User: The target is a cell wall hydrolase: MLDVAAVMCMSLTMYHEARGEPIPGQVAVGYVLYRRADFNQKKICSETFKADQFEWTQKTKYIPPYSQLKPFVLLSEKIIKQEIKDSSKGASYFHNVSMPNQWGMKPRAVINNHVFY

The starting minibinder is: QIEIDEDAESKDELLEWAEENGLDVELAEQYFGEAKEVIVEEAGDPENPLRDALLDAVLELVQDFLEEERARRRRQ

Predicted starting complex, target first:
């Protein structure tokens, strides 16, 4: 059964981090979060709000109207059920392409403006 | 300044809406309670404006989940 809080937290993360990205990039961000939560819905929100992980939780007071969040809700449901391909190719981290590779790792995927490790 | 009362009012409105629409009221209470627990734990400060916005988003999402569950039960 889908956890309401988990879907909310993942959807908000994709909205703030990837709303201008193509769908594979949005899905990749969702999978990075899910993987960091050990594919455990009960850990998704704690990973989302964990310090230094996702800046939107500290920098913004904005939650979009639900109509704008709904597409990400639908993607989050598919990601949590693992019914959509992991376009991050197993990544646990990402950053904008304009930033240097801080981790010294080989990228797993590059999608539009994001590099996934 | 009645922010704790606002949460209780939102819960009561959701449950009343669920009952009026023939939705599972016990499940509505469960979904709201689980989500509110996460919001309180993660957003913490009752004056944090993100907390109120998260609650609003949760209420919409719970409504969607209740309607889907009713539809699923009717298809069985």
């Amino acid at each position: 059964m889908l956890d309401v809080a988990a879907v909310m937290c993942m959807s908000l993360t994709m909205y703030h981090e990837a709303r201008g990205e193509p769908i594979p990039g949005q899905v990749a961000v969702g999978y990075v979060l899910y993987r960091r939560a050990d594919f455990n819905q009960k850990k998704i929100c704690s990973e989302t709000f964990k310090a230094d992980q996702f800046e939107w939780t500290q920098k913004t007071k904005y939650i979009p109207p639900y109509s704008q969040l709904k597409p990400f809700v639908l993607l989050s449901e598919k990601i949590i059920k693992q019914e959509i391909k992991d376009s991050s190719k197993g990544a646990s981290y990402f950053h904008n392409v304009s930033m240097p590779n801080q981790w010294g790792m080989k990228p797993r995927a590059v999608i539009n403006n994001h590099v996934f490790y | 300044q009645i922010e704790i009362d606002e949460d209780a009012e939102s819960k009561d409105e959701l449950l009343e809406w669920a009952e009026e629409n023939g939705l599972d009221v016990e499940l509505a209470e469960q979904y709201f309670g689980e989500a509110k627990e996460v919001i309180v734990e993660e957003a913490g400060d009752p004056e944090n404006p993100l907390r109120d916005a998260l609650l609003d988003a949760v209420l919409e999402l719970v409504q969607d989940f209740l309607e889907e569950e009713r539809a699923r039960r009717r298809r069985q």

All structures and binding effects here are predictions from evaluating modelled complexes, not measurements.

What does Glu60→Lys/Phe65→Glu do to the binder?

Advisor: Predicted affinity is lower. Originally, Glu60 rests against the target's Tyr66, and Phe65 covers its Leu2, Val4 and Val7. The mutant has no reliable pose. Putting a charge on that hydrophobic patch may be costly, but the two changes are not separated here.

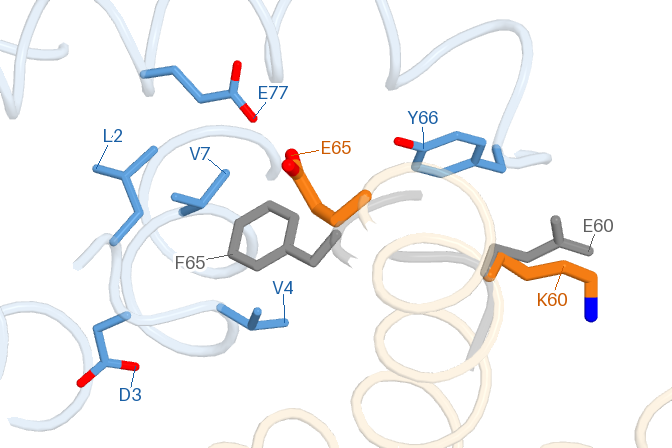
Glu60→Lys/Phe65→Glu near target Leu2, Val4, Val7 and Tyr66, with old side chains gray, new ones orange and target residues blue. Only one of the repeated predictions is pictured each time, with dashes for its possible hydrogen bonds; the discussion ignores those that don't recur across predictions.

User: What about Ala35→Tyr?

Advisor: It is predicted to weaken binding greatly. Ala35, in the binder's second helix, only grazes target Val4 and Ala5. Tyrosine yields no dependable pose, suggesting too little room for a ring.

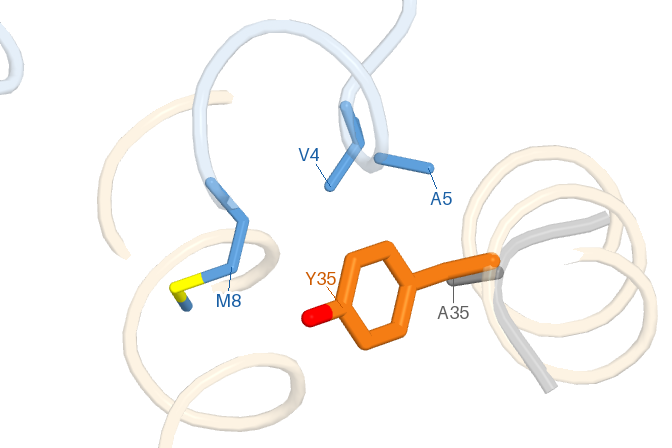
Ala35→Tyr beside target Val4, Ala5 and Met8.

User: And Ile39→Val/Leu54→Arg?

Advisor: This mutant badly underperforms in silico. Ile39 brushes target Met8, while Leu54, in the third helix, sits against it. The new pose is uncertain. Burying arginine's charge is a plausible cause, though the valine may contribute.

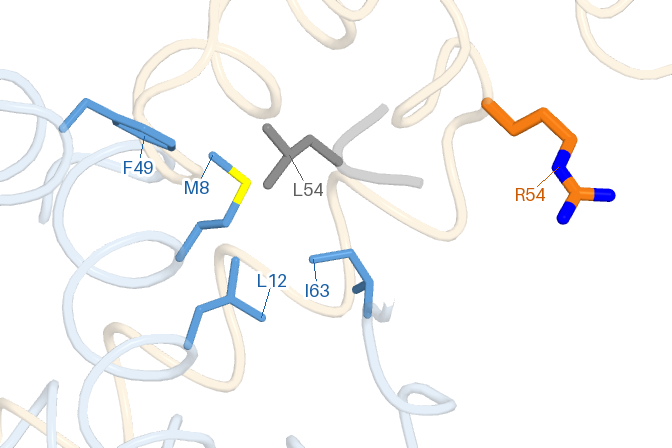
Leu54→Arg, overlaid on the earlier pose, near target Met8, Leu12, Phe49 and Ile63.

User: How does Leu61→Phe fare?

Advisor: The calculation disfavors it. Binder Leu61 nestles among target Val4, Val7, Met8, Tyr66 and Val73. Phenylalanine is also hydrophobic but gives no trustworthy pose, so shape probably matters in this pocket.

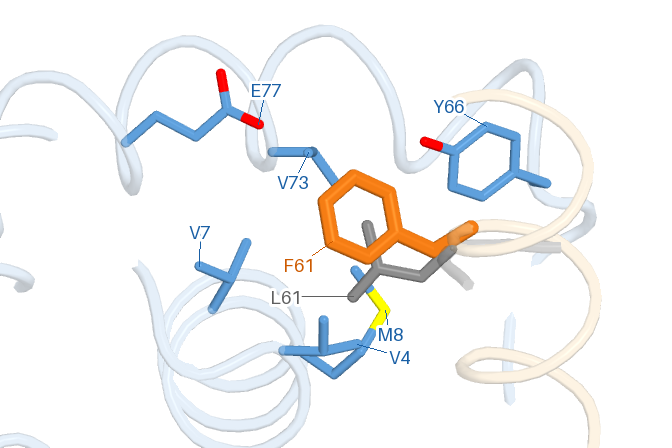
Leu61→Phe among target Val4, Val7, Met8, Tyr66 and Val73.

User: What happens with Glu42→Arg?

Advisor: Predicted affinity is much higher, and this mutant becomes the incumbent. Like the glutamate, arginine lies against target Phe49, but it also hydrogen-bonds to the target's Thr60 backbone, perhaps thanks to its longer reach and donor groups.

Elsewhere, binder Glu34 gains contact with target Asp3 and a hydrogen bond to the Val4 backbone. Binder Val38 trades target Cys45 for Met8, and binder Pro49 leaves target Lys61.

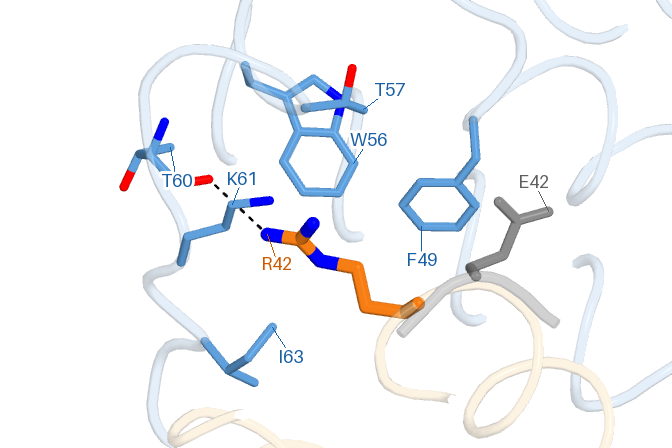
Glu42→Arg near target Phe49 and Thr60, with the old binder overlaid on the new pose.

User: With Arg42 in place, what about Ala43→Leu/Phe65→Leu?

Advisor: The pair underperforms the incumbent in silico. Loop position 43 makes no lasting target contact either way. Leu65 keeps target Val4 but loses Leu2 and Val7, and Arg42's hydrogen bond disappears. Reduced hydrophobic coverage may explain the drop.

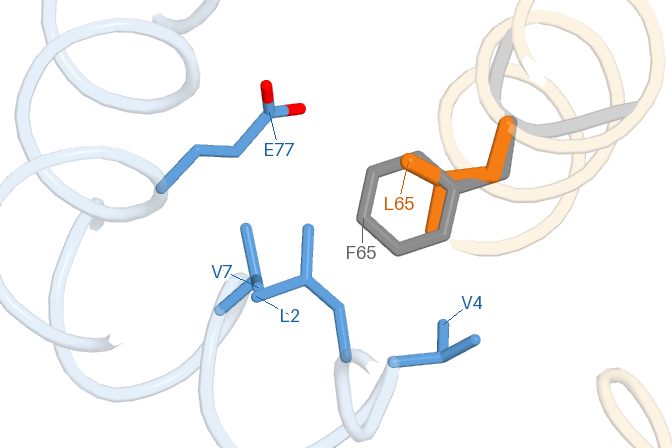
Phe65→Leu beside target Leu2, Val4 and Val7.

User: And Leu61→Ile/Asp64→Leu?

Advisor: The calculation strongly disfavors it. In the incumbent, Asp64 hydrogen-bonds to target Tyr66 and forms a salt bridge with target Lys70; leucine can do neither. Isoleucine also reshapes the side chain filling the pocket. Without a credible pose, either change could be responsible.

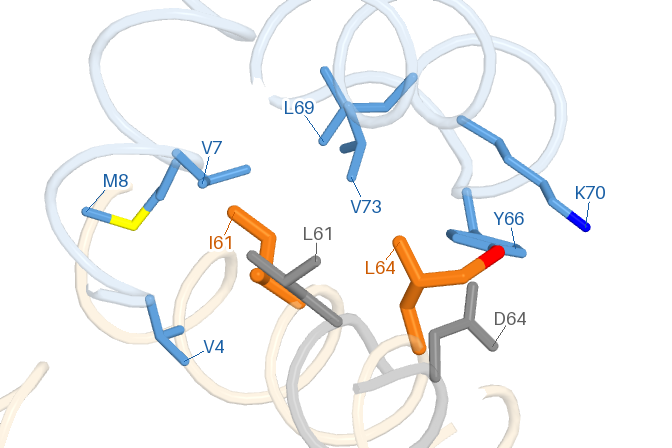
Leu61→Ile/Asp64→Leu near target Val7, Met8, Tyr66 and Lys70.

User: What does Tyr31→Trp do?

Advisor: Predicted affinity is far lower. Both rings touch target Val4. Binder Val38 loses target Met8, while Phe65 gains target Glu77. The bulkier ring may disturb neighboring packing, but these small differences hardly explain so large a drop.

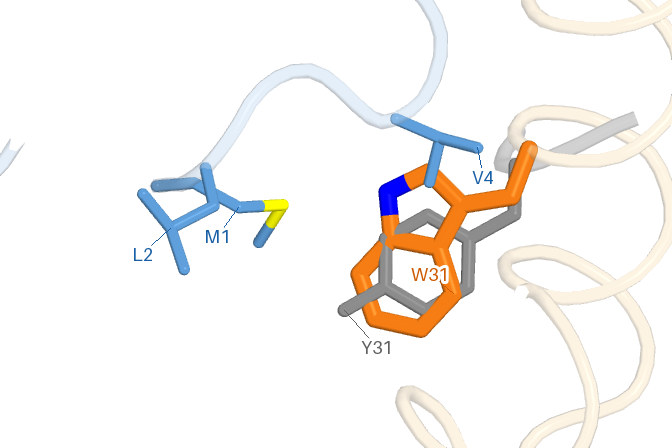
Tyr31→Trp beside target Met1, Leu2 and Val4.

User: How about Glu60→Gln?

Advisor: Predicted affinity is essentially unchanged, and the incumbent stays. Glutamine leans on target Tyr66 just as glutamate does, so the negative charge seems dispensable.

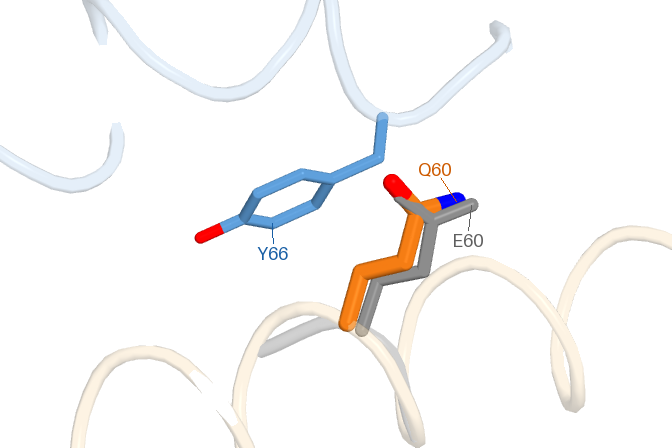
Glu60→Gln beside target Tyr66.

User: And Leu50→Tyr?

Advisor: It is predicted to weaken binding sharply. Leu50, early in the third helix, fits against the target loop of Lys61, Tyr62 and Ile63. The mutant has no reliable placement, possibly because the longer, rigid ring cannot fit there.

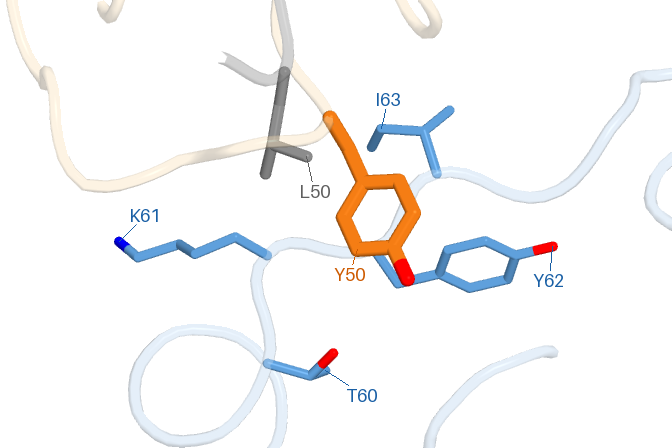
Leu50→Tyr, overlaid on the earlier pose, near target Lys61, Tyr62 and Ile63.

User: What about Phe65→Leu alone?

Advisor: It underperforms in silico. Leucine again keeps only Val4 of the three target residues, and Arg42 again loses its hydrogen bond. This change therefore incurs a penalty without Ala43→Leu, probably because the ring covers more of the patch.

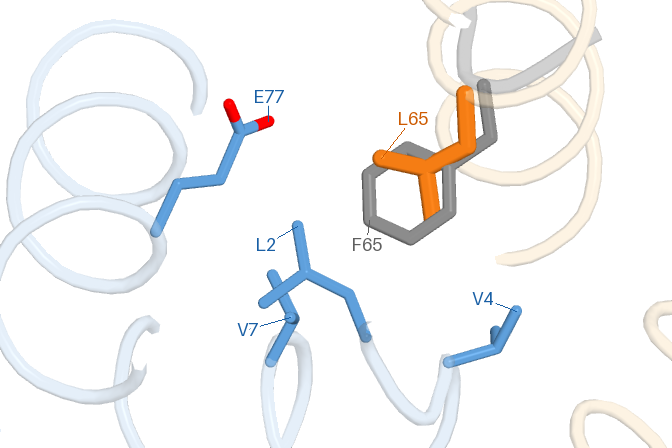
Phe65→Leu near target Leu2, Val4 and Val7.

User: How does Leu54→Ile fare?

Advisor: Predicted affinity is much lower. In the incumbent, Leu54 touches target Ile63, and isoleucine does too. However, binder Ala53 loses that same partner, binder Val62 loses target Val4, and binder Arg72 approaches the like-charged target Lys81. Branching next to the backbone may unsettle how this helix sits.

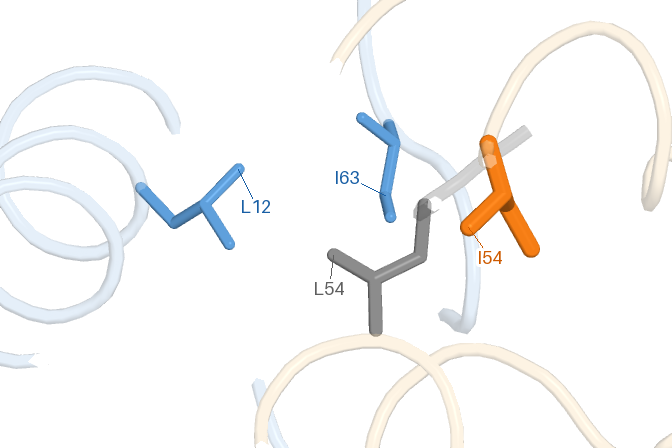
Leu54→Ile near target Leu12 and Ile63.

User: And Tyr31→Leu/Leu61→Tyr?

Advisor: The pair is heavily disfavored by the calculation. Leu31 still touches target Val4, and Tyr61 keeps the pocket contacts while adding a hydrogen bond to target Glu77. Yet binder Glu34 loses its hold on target Asp3 and Val4, and Val38 loses target Met8. A ring at 61 may fit poorly, as with phenylalanine, but Leu31 could share the blame.

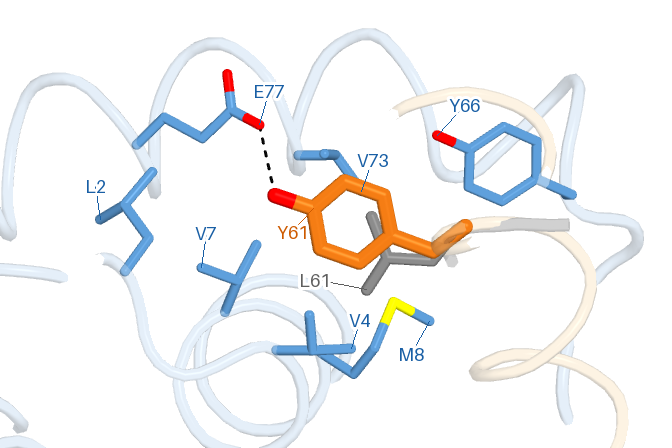
Leu61→Tyr near target Val4, Met8, Tyr66 and Glu77.

User: What about Val38→Thr/Phe65→Leu?

Advisor: It is predicted to weaken binding substantially. Val38 contacts target Ala5, Met8 and Cys9. In a shifted pose, threonine keeps only Ala5 of these, reaches target Cys45 and hydrogen-bonds to target Asp3, while Leu65 merely skims the surface. The drop exceeds that of Phe65→Leu alone, suggesting that position 38 prefers a nonpolar side chain.

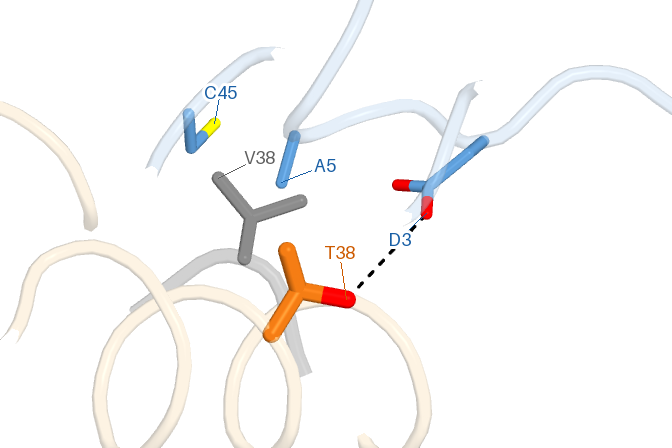
Val38→Thr near target Asp3, Ala5 and Cys45, with the old binder overlaid on the new pose.

User: And Arg42→Trp/Leu54→Val?

Advisor: This mutant underperforms by a wide margin in silico. Tryptophan touches target Phe49, Trp56, Lys61 and Ile63, and a backbone hydrogen bond with that lysine replaces the bond to Thr60. Val54 keeps target Ile63. The added contacts do not explain the loss; valine branches like isoleucine and may share its problem, though neither change is isolated.

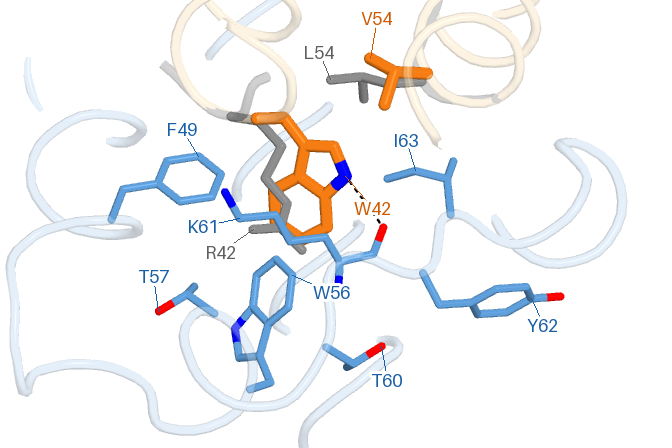
Arg42→Trp/Leu54→Val near target Phe49, Trp56, Lys61 and Ile63.

User: What does Lys11→Arg do?

Advisor: It is predicted to strengthen binding and is carried forward with Arg42. Neither side chain at this first-helix position steadily touches the target, so contacts do not explain the gain.

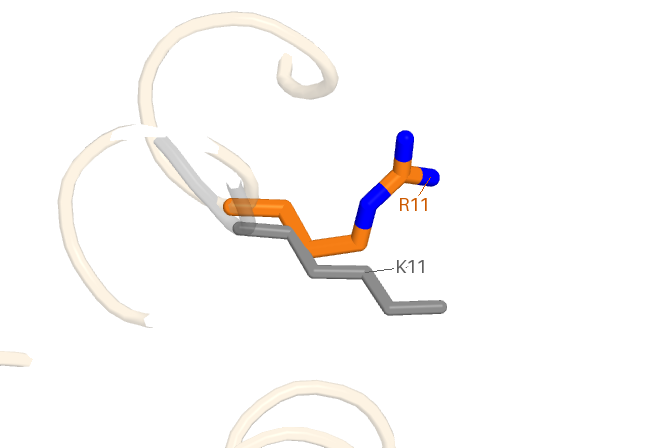
Lys11→Arg, with no target residue close enough to draw.

User: How about Asn48→Asp/Asp52→Asn?

Advisor: The calculation favors it, making this the new incumbent. Loop position 48 and helix position 52 lack persistent target contacts before and after. Moving the negative charge might stabilize the start of the third helix, but that is conjecture, and neither change can be credited alone.

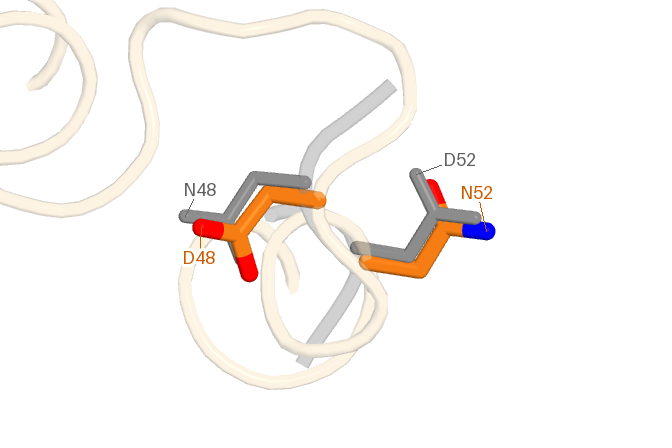
Asn48→Asp/Asp52→Asn, with no target residue close enough to draw.

User: And Glu47→Asp/Leu54→Ile?

Advisor: Predicted affinity is far lower. Loop position 47 has no steady target partner either way. Ile54 retains target Ile63, while binder Glu34 loses its packing against target Val4. Since Leu54→Ile alone brings a large predicted loss, it is the likelier cause.

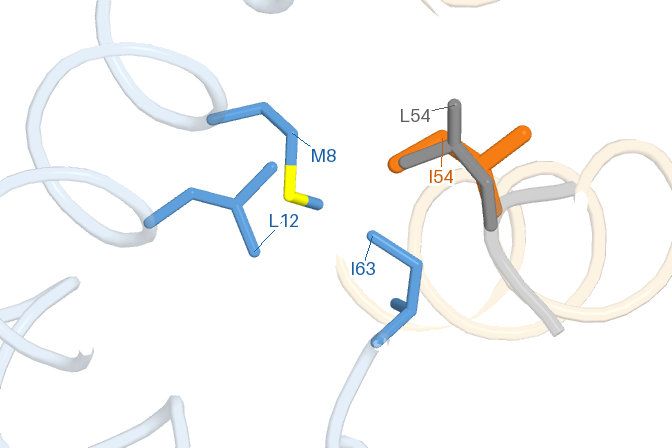
Leu54→Ile near target Met8, Leu12 and Ile63.

User: Which design is best overall?

Advisor: The one carrying Lys11→Arg/Glu42→Arg/Asn48→Asp/Asp52→Asn, with a confidently modelled interface and much higher predicted affinity than the start: QIEIDEDAESRDELLEWAEENGLDVELAEQYFGEAKEVIVERAGDPEDPLRNALLDAVLELVQDFLEEERARRRRQ

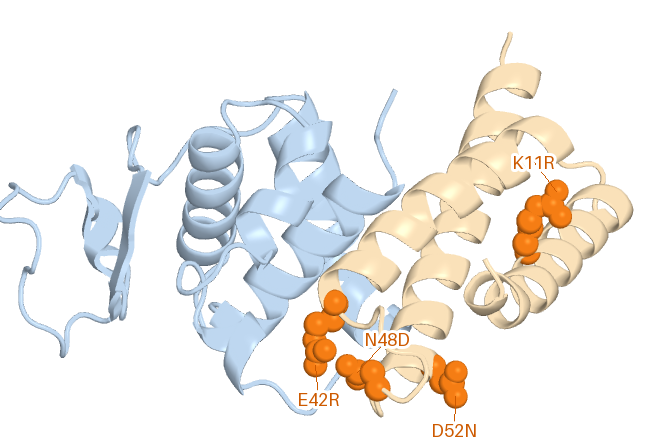
The final complex, with the target pale blue, the binder pale orange and changed side chains as orange spheres.

User: What does this target want from a binder?

Advisor: The predictions favor closely fitted hydrophobic side chains on the binder's second and third helices. Leu61 fills the pocket around target Val7, Met8 and Tyr66, Phe65 and Tyr31 flank target Val4, and Val38 covers target Ala5, Met8 and Cys9. Leu50 and Leu54 hold the target loop at Ile63.

Among polar positions, they favor arginine over glutamate at 42, beside target Phe49, although its Thr60 hydrogen bond is not evident in the final model. Asp64 pairs with target Tyr66 and Lys70, and Glu34 bonds to the target's Val4 backbone, but neither is tested alone. Position 60 accepts glutamate or glutamine.

The predictions argue against bulkier rings at 31, 35, 50 and 61, branching near the backbone at 54, losing the ring at 65 and, less certainly, polarity at 38. They tend to favor preserving the existing fit over adding contacts that disturb it.